Side-chain changes in a minibinder against a Mammaliicoccus fibrinogen-binding protein

The target is a fibrinogen-binding protein from Mammaliicoccus, or possibly one domain of it. Its sequence: MQLSKKLLLAFTSLGLALTVSIGEADAKQAEQTQVKYNAYDYKKSLDEKVMAAKQAVNKLKRDKTIKSHRVAQRAVNRIHETAGKSYAAEKKKLQKEIDIVLKNNYLR

The site combines a hydrophobic stretch near the target's N-terminus with helices and loops bearing aromatic, polar and basic side chains. The starting binder has 69 residues and four helices: SLRMRVMRRFTEALLQMRAANDVSADDGEADIEIAAQYIAQAPPEDAAVLRELLDDMSPKELVELYESQ

All structures and outcomes here are computed by a model, so experiments might show something different. Each variant is compared with the parent sequence, meaning the best design up to that point.

1. What does Ile32Val do in the binder's second helix? It makes binding more likely, by the model, and is carried forward. Valine keeps isoleucine's contacts with target Tyr42, Lys43, Leu46 and Ala83, though not Tyr87, and binder Glu33 gains a salt bridge to target Lys43. Being one carbon smaller may let this hydrophobic side chain settle more comfortably.

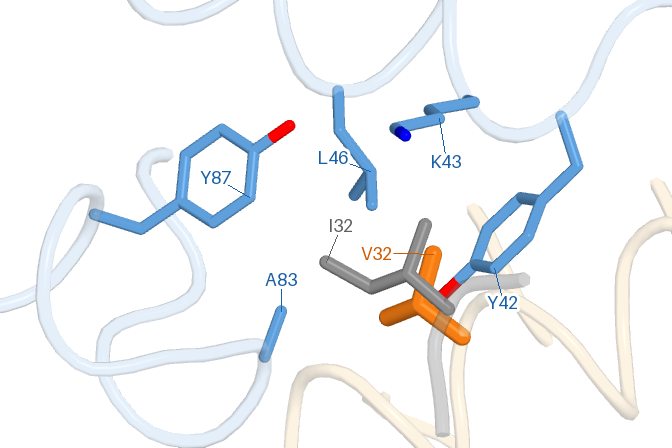
Ile32Val beside target Tyr42, Lys43, Leu46, Ala83 and Tyr87, with the old side chain gray, the new one orange and target residues blue. Throughout, dashed lines are the polar contacts of just the one model drawn; the text goes by what most predictions agree on, which may be fewer bonds.

2. How does Arg9Asp, in the first helix, fare? The model rates it less likely to bind. Arginine only grazes target Leu14 and Gly15, and aspartate makes no lasting contact. Binder Asp55 also loses a backbone hydrogen bond to target Lys49, so the charge reversal may act indirectly.

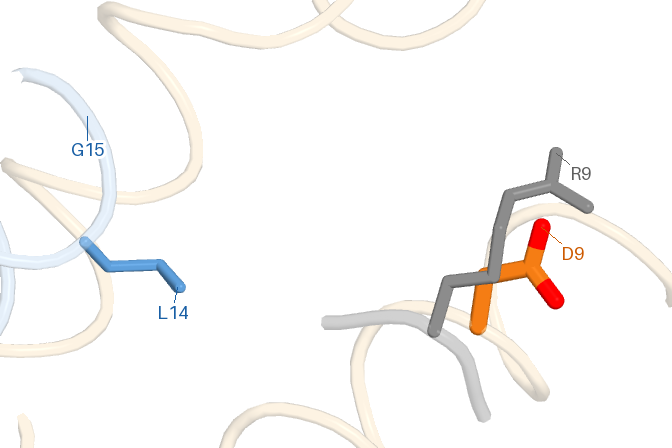
Arg9Asp with target Leu14 and Gly15.

3. What follows from Ala36Leu in the second helix? Binding becomes far less likely, by the model. Alanine rests against target Tyr42, whereas the leucine variant cannot be placed reliably. There is probably too little room for a larger side chain.

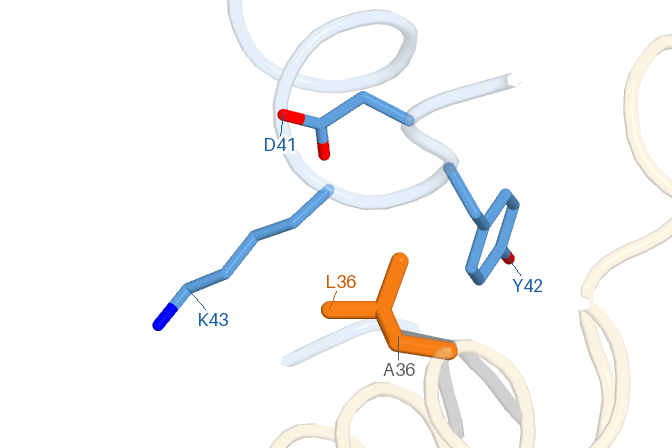
Ala36Leu laid onto the parent's pose, with target Asp41, Tyr42 and Lys43.

4. What is the effect of Met17Trp in the first helix? This variant is predicted to be less likely to bind. Methionine touches target Leu9, Phe11 and Ala17, while tryptophan reaches only Leu7. A flexible chain may follow this hydrophobic surface better than a rigid ring system.

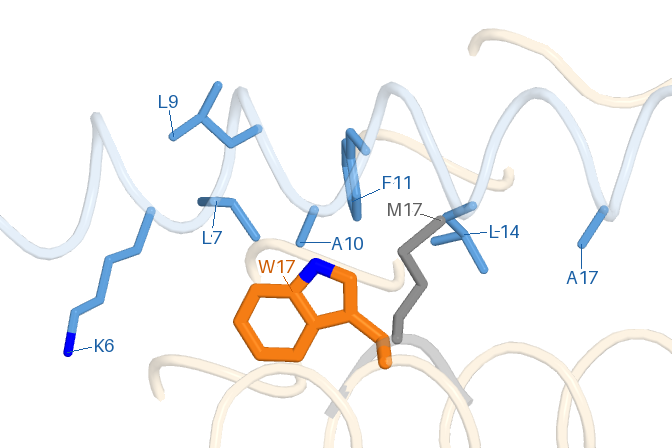
Met17Trp among target residues including Leu7, Leu9, Phe11 and Ala17.

5. How does Tyr38Ile, in the second helix, compare? It lowers the modelled likelihood of binding. Tyrosine lies against target Phe11; isoleucine finds no stable partner, and the binder shifts. The shorter, branched side chain probably cannot replace a contact between two aromatic residues.

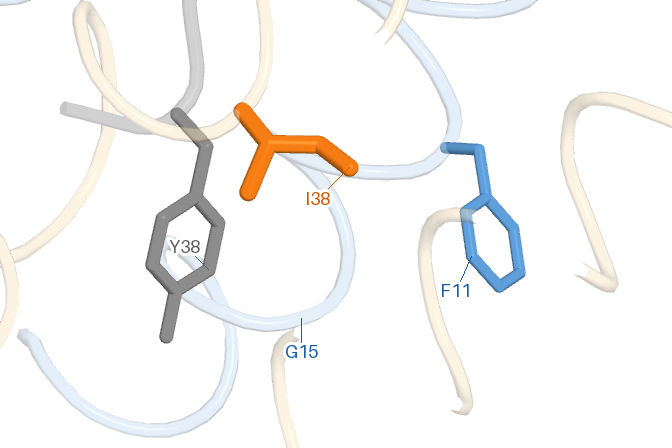
Tyr38Ile with target Phe11 and Gly15.

6. What happens with Val32Asp in the second helix? By the model, the variant is less likely to bind. Valine sits among target Tyr42, Lys43, Leu46 and Ala83, but aspartate yields no dependable arrangement. Burying a charge among these largely nonpolar contacts is probably costly, even with a lysine nearby.

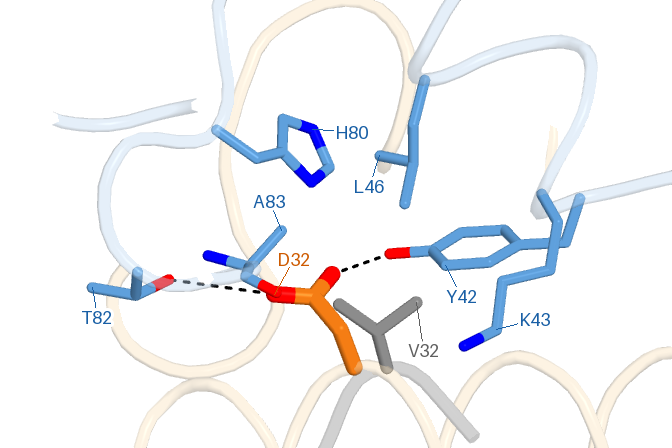
Val32Asp among target residues including Tyr42, Lys43, Leu46 and Ala83.

7. And Val32Ala at the same position? The model finds binding far less likely and cannot settle on a placement. A lone methyl group presumably fails to fill the space that valine occupies. Together with isoleucine and aspartate, this suggests that both size and hydrophobicity matter here.

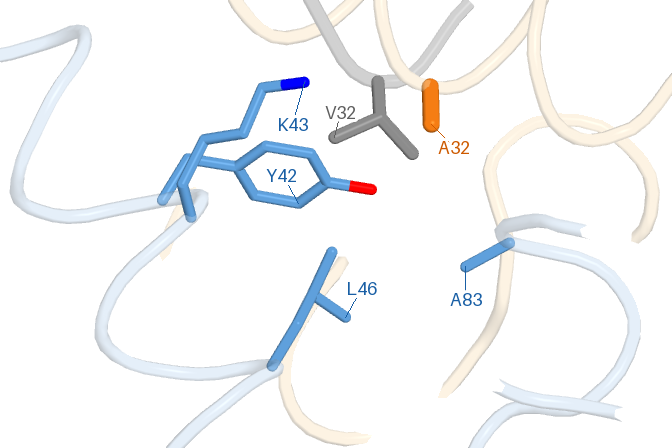
Val32Ala with target Tyr42, Lys43, Leu46 and Ala83.

8. What does Glu61Asp do in the fourth helix? The variant is more likely to bind, by the model, and becomes the parent sequence. Glutamate only brushes target Thr82, whereas aspartate sits against it and forms a hydrogen bond, perhaps because the shorter chain positions the carboxylate better. Elsewhere, binder Gln37 gains hydrogen bonds to the backbone of target Leu7 and Leu9, and binder Met17 trades target Phe11 for Leu7.

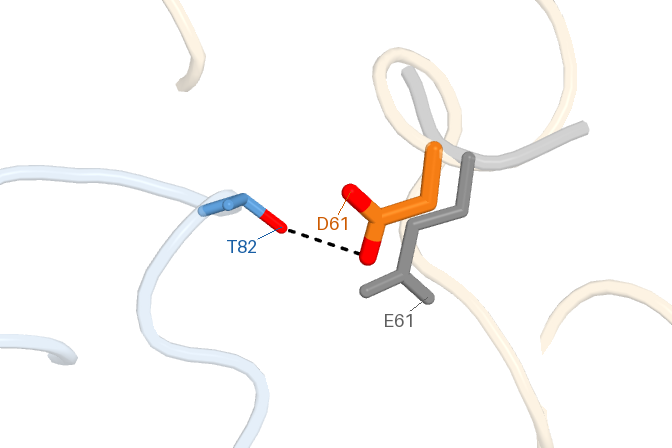
Glu61Asp beside target Thr82.

9. How does Asp22Gly, in the loop after the first helix, fare? Binding is about as likely as before, by the model, and the parent sequence stays. Neither residue holds a target contact, which may explain the tolerance. Binder Met17 switches from target Leu7 back to Phe11.

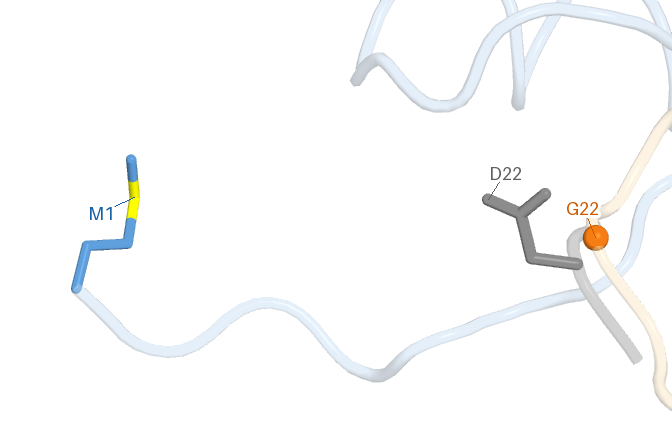
Asp22Gly with target Met1.

10. What about Asp27Val in the same loop? The predicted chance of binding falls. Neither residue steadily touches the target, yet the binder shifts: its Pro44 meets target Tyr37, and its Gln37 loses both hydrogen bonds to the target backbone. Local contacts do not explain the movement.

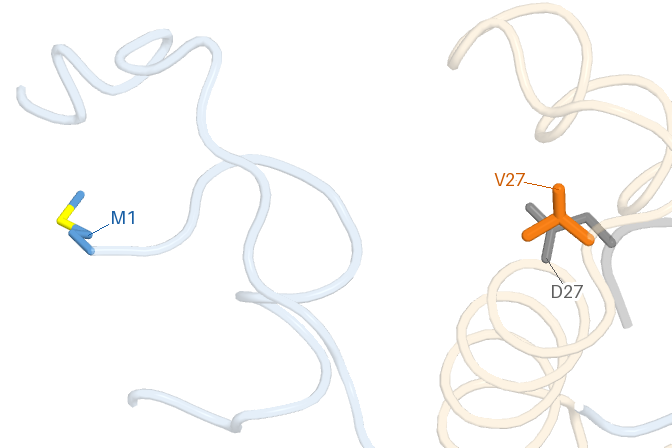
Asp27Val with target Met1.

11. What comes of Glu29Asp, early in the second helix? The model judges it far less likely to bind. Both residues touch target Gly84, and aspartate adds a backbone-to-backbone hydrogen bond with target Ala83. However, binder Gln37 and Gln41 lose hydrogen bonds to the backbone of target Leu7 and Leu9, respectively, and binder Glu33 loses its packing against target Lys43. These losses may outweigh the local gain.

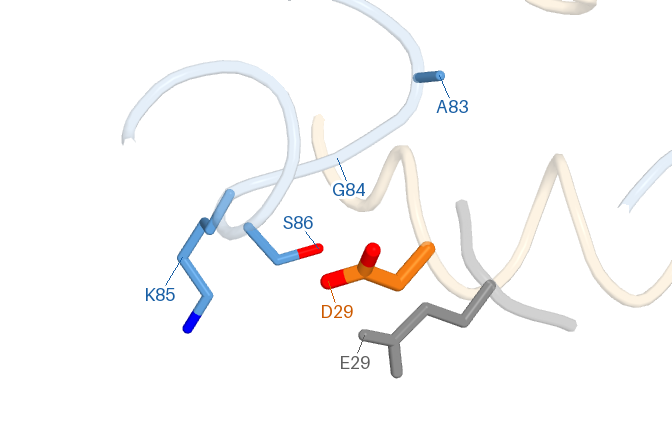
Glu29Asp with target Ala83, Gly84, Lys85 and Ser86.

12. How does Ala40Phe, late in the second helix, turn out? It is less likely to bind, according to the model. Alanine touches target Lys36 and shares main-chain hydrogen bonds with target Tyr37 and Asn38. Phenylalanine merely leans on Tyr37, with the binder displaced, so its bulk may hold the backbones apart.

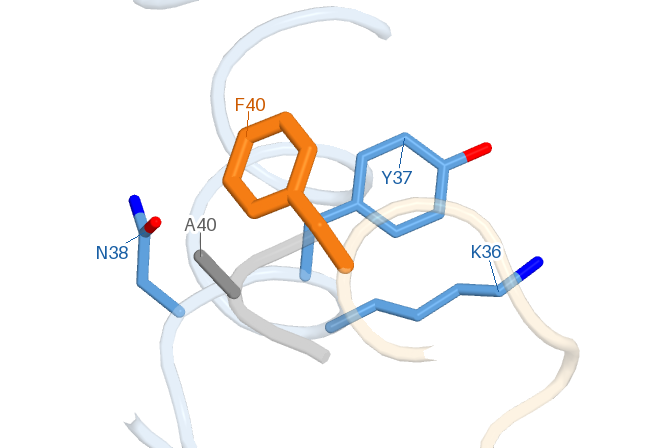
Ala40Phe with target Lys36, Tyr37 and Asn38.

13. What does Ser58Leu do in the loop before the fourth helix? The modelled likelihood of binding drops sharply. Serine hydrogen-bonds to target Thr82 and nestles against it and Ala83; with leucine, the binder's placement is uncertain. Leucine lacks the hydroxyl and is probably too large as well.

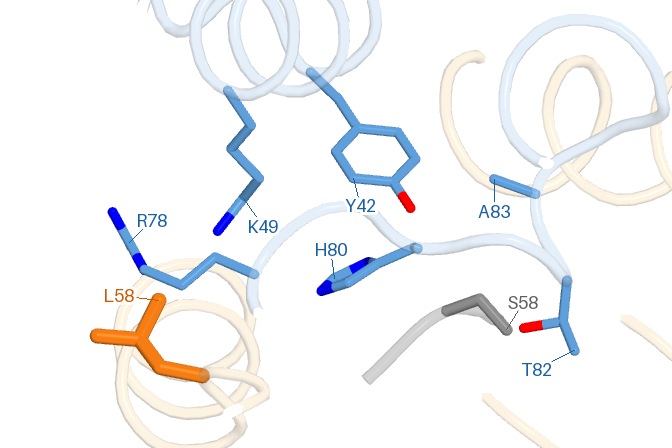
Ser58Leu laid onto the parent's pose, with target residues including Thr82 and Ala83.

14. What is the result of Ile39Gln in the second helix? Binding is far less likely, by the model. Isoleucine contacts target Tyr40 and Tyr42 and has a backbone hydrogen bond to target Asn38. Glutamine only skims target Asp41 and Tyr42, the binder moves, and its Glu33 loses the salt bridge to target Lys43. A polar amide seems poorly suited to this aromatic patch.

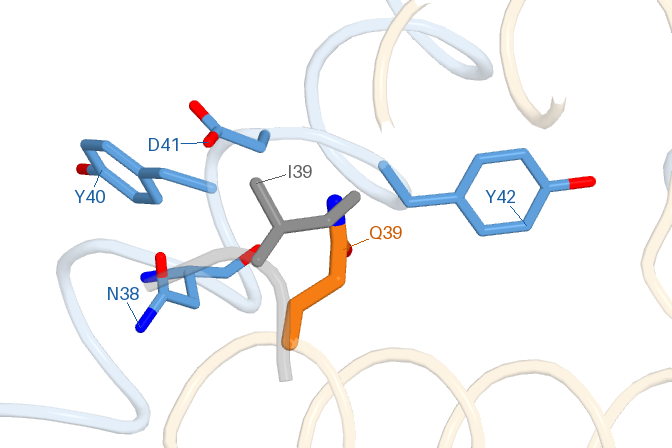
Ile39Gln with target Asn38, Tyr40, Asp41 and Tyr42.

15. How does Arg51Ala, in the third helix, compare? The model makes it much less likely to bind. Both residues touch target Tyr40, though arginine's long chain and flat, charged tip may cover the ring better. Further away, binder Gln37 loses its hydrogen bonds to the target backbone, and binder Met17 leaves target Leu9.

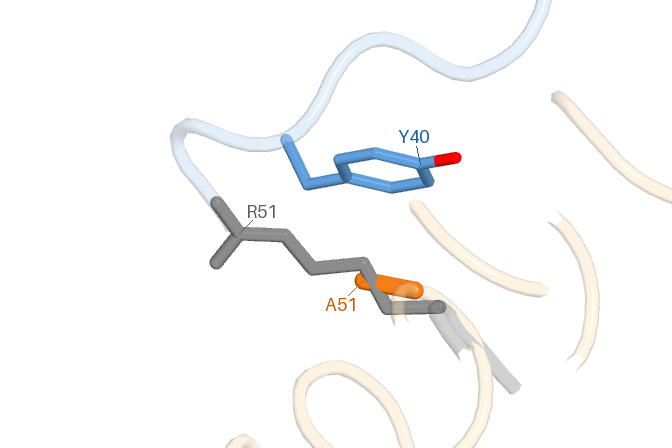
Arg51Ala beside target Tyr40.

16. What happens with Ile39Leu in the second helix? Binding becomes more likely, by the model, and the change joins the parent sequence. Of isoleucine's contacts, leucine keeps only target Tyr40. The binder shifts, bringing its Met17 and Gln37 against target Phe11, while its Gln37 and Gln41 give up hydrogen bonds to the target backbone. A differently branched hydrophobic chain may allow a better overall fit, though the contacts alone do not establish why.

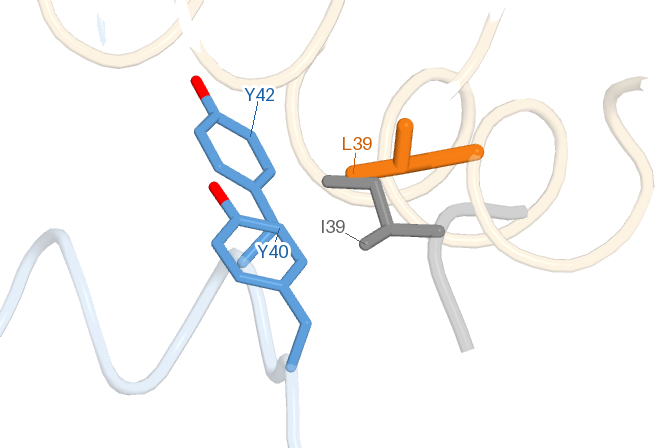
Ile39Leu with target Tyr40 and Tyr42.

17. What follows from Pro59Gln at the start of the fourth helix? This variant is predicted to be far less likely to bind. Proline lies against target Tyr42, and glutamine gives no reliable complex. The proline ring may supply both a nonpolar surface and a rigid start to the helix.

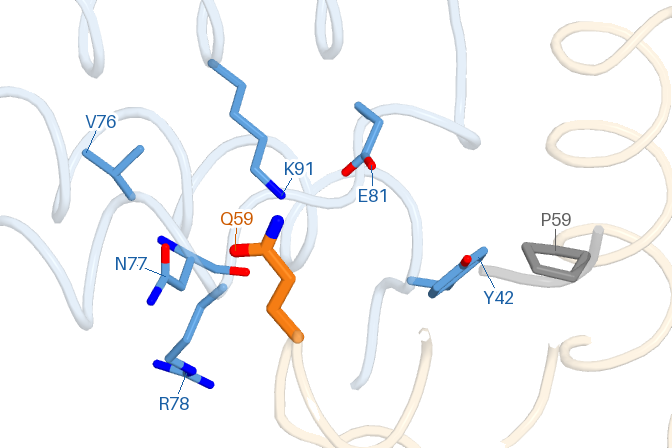
Pro59Gln laid onto the parent's pose, with target residues including Tyr42 and Arg78.

18. How does Leu54Met, in the third helix, fare? By the model, it makes binding less likely. Both residues touch target Tyr42, but binder Val32, Glu33 and Ala35 lose their packing against target Leu46, Lys43 and Tyr42, respectively. Leucine's compact shape may better support the neighboring helix.

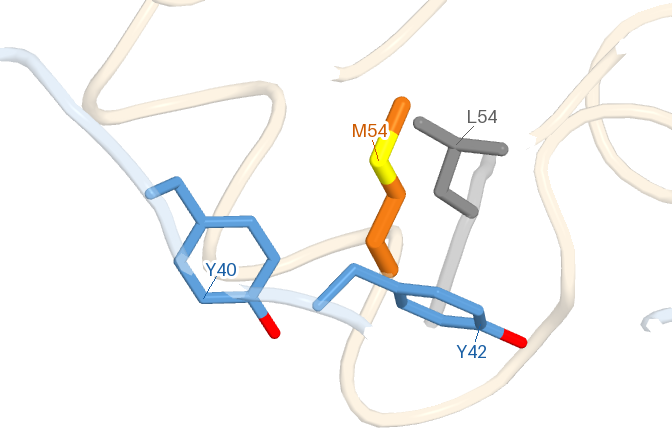
Leu54Met with target Tyr40 and Tyr42.

The best design overall carries Ile32Val, Glu61Asp and Ile39Leu. By the model, it is far more likely to bind than the starting binder, and its interface is confidently predicted. Its sequence: SLRMRVMRRFTEALLQMRAANDVSADDGEADVEIAAQYLAQAPPEDAAVLRELLDDMSPKDLVELYESQ

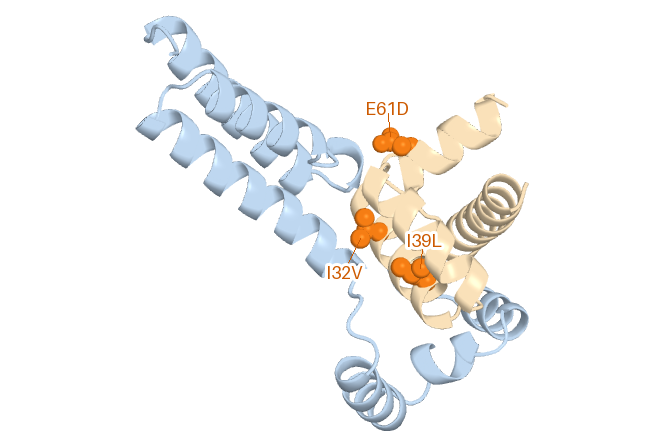
The final complex, with the target pale blue, the binder pale orange and the side chains that differ from the start as orange spheres.

Against this target, the predictions favor closely fitted packing around two tyrosines. Binder Val32, Ala35, Leu54 and Pro59 meet target Tyr42, while binder Leu39 and Arg51 meet target Tyr40. Among the residues compared, the binder does best with a medium-sized hydrophobic valine at 32, leucine at 39 and 54, long arginine at 51, proline at 59 and small alanine at 36 and 40. Toward the target's hydrophobic N-terminal stretch, flexible Met17 and aromatic Tyr38 are the preferred binder residues.

Polar contacts complete the modelled interface. Target Thr82 favors short hydrogen-bonding partners, here binder Ser58 and Asp61. Acidic binder residues pair with the target's basic ones, Glu33 with Lys43 and Asp55 with Lys49 and Arg78, although no variant tests those pairs directly.

On the binder, the predictions argue against bulk at 17, 36, 40 and 58, charge at 32, a polar side chain at 39, and trimming 32 or 51 to alanine. They also favor keeping Arg9, Asp27 and Glu29, despite their sparse or absent contact with the target.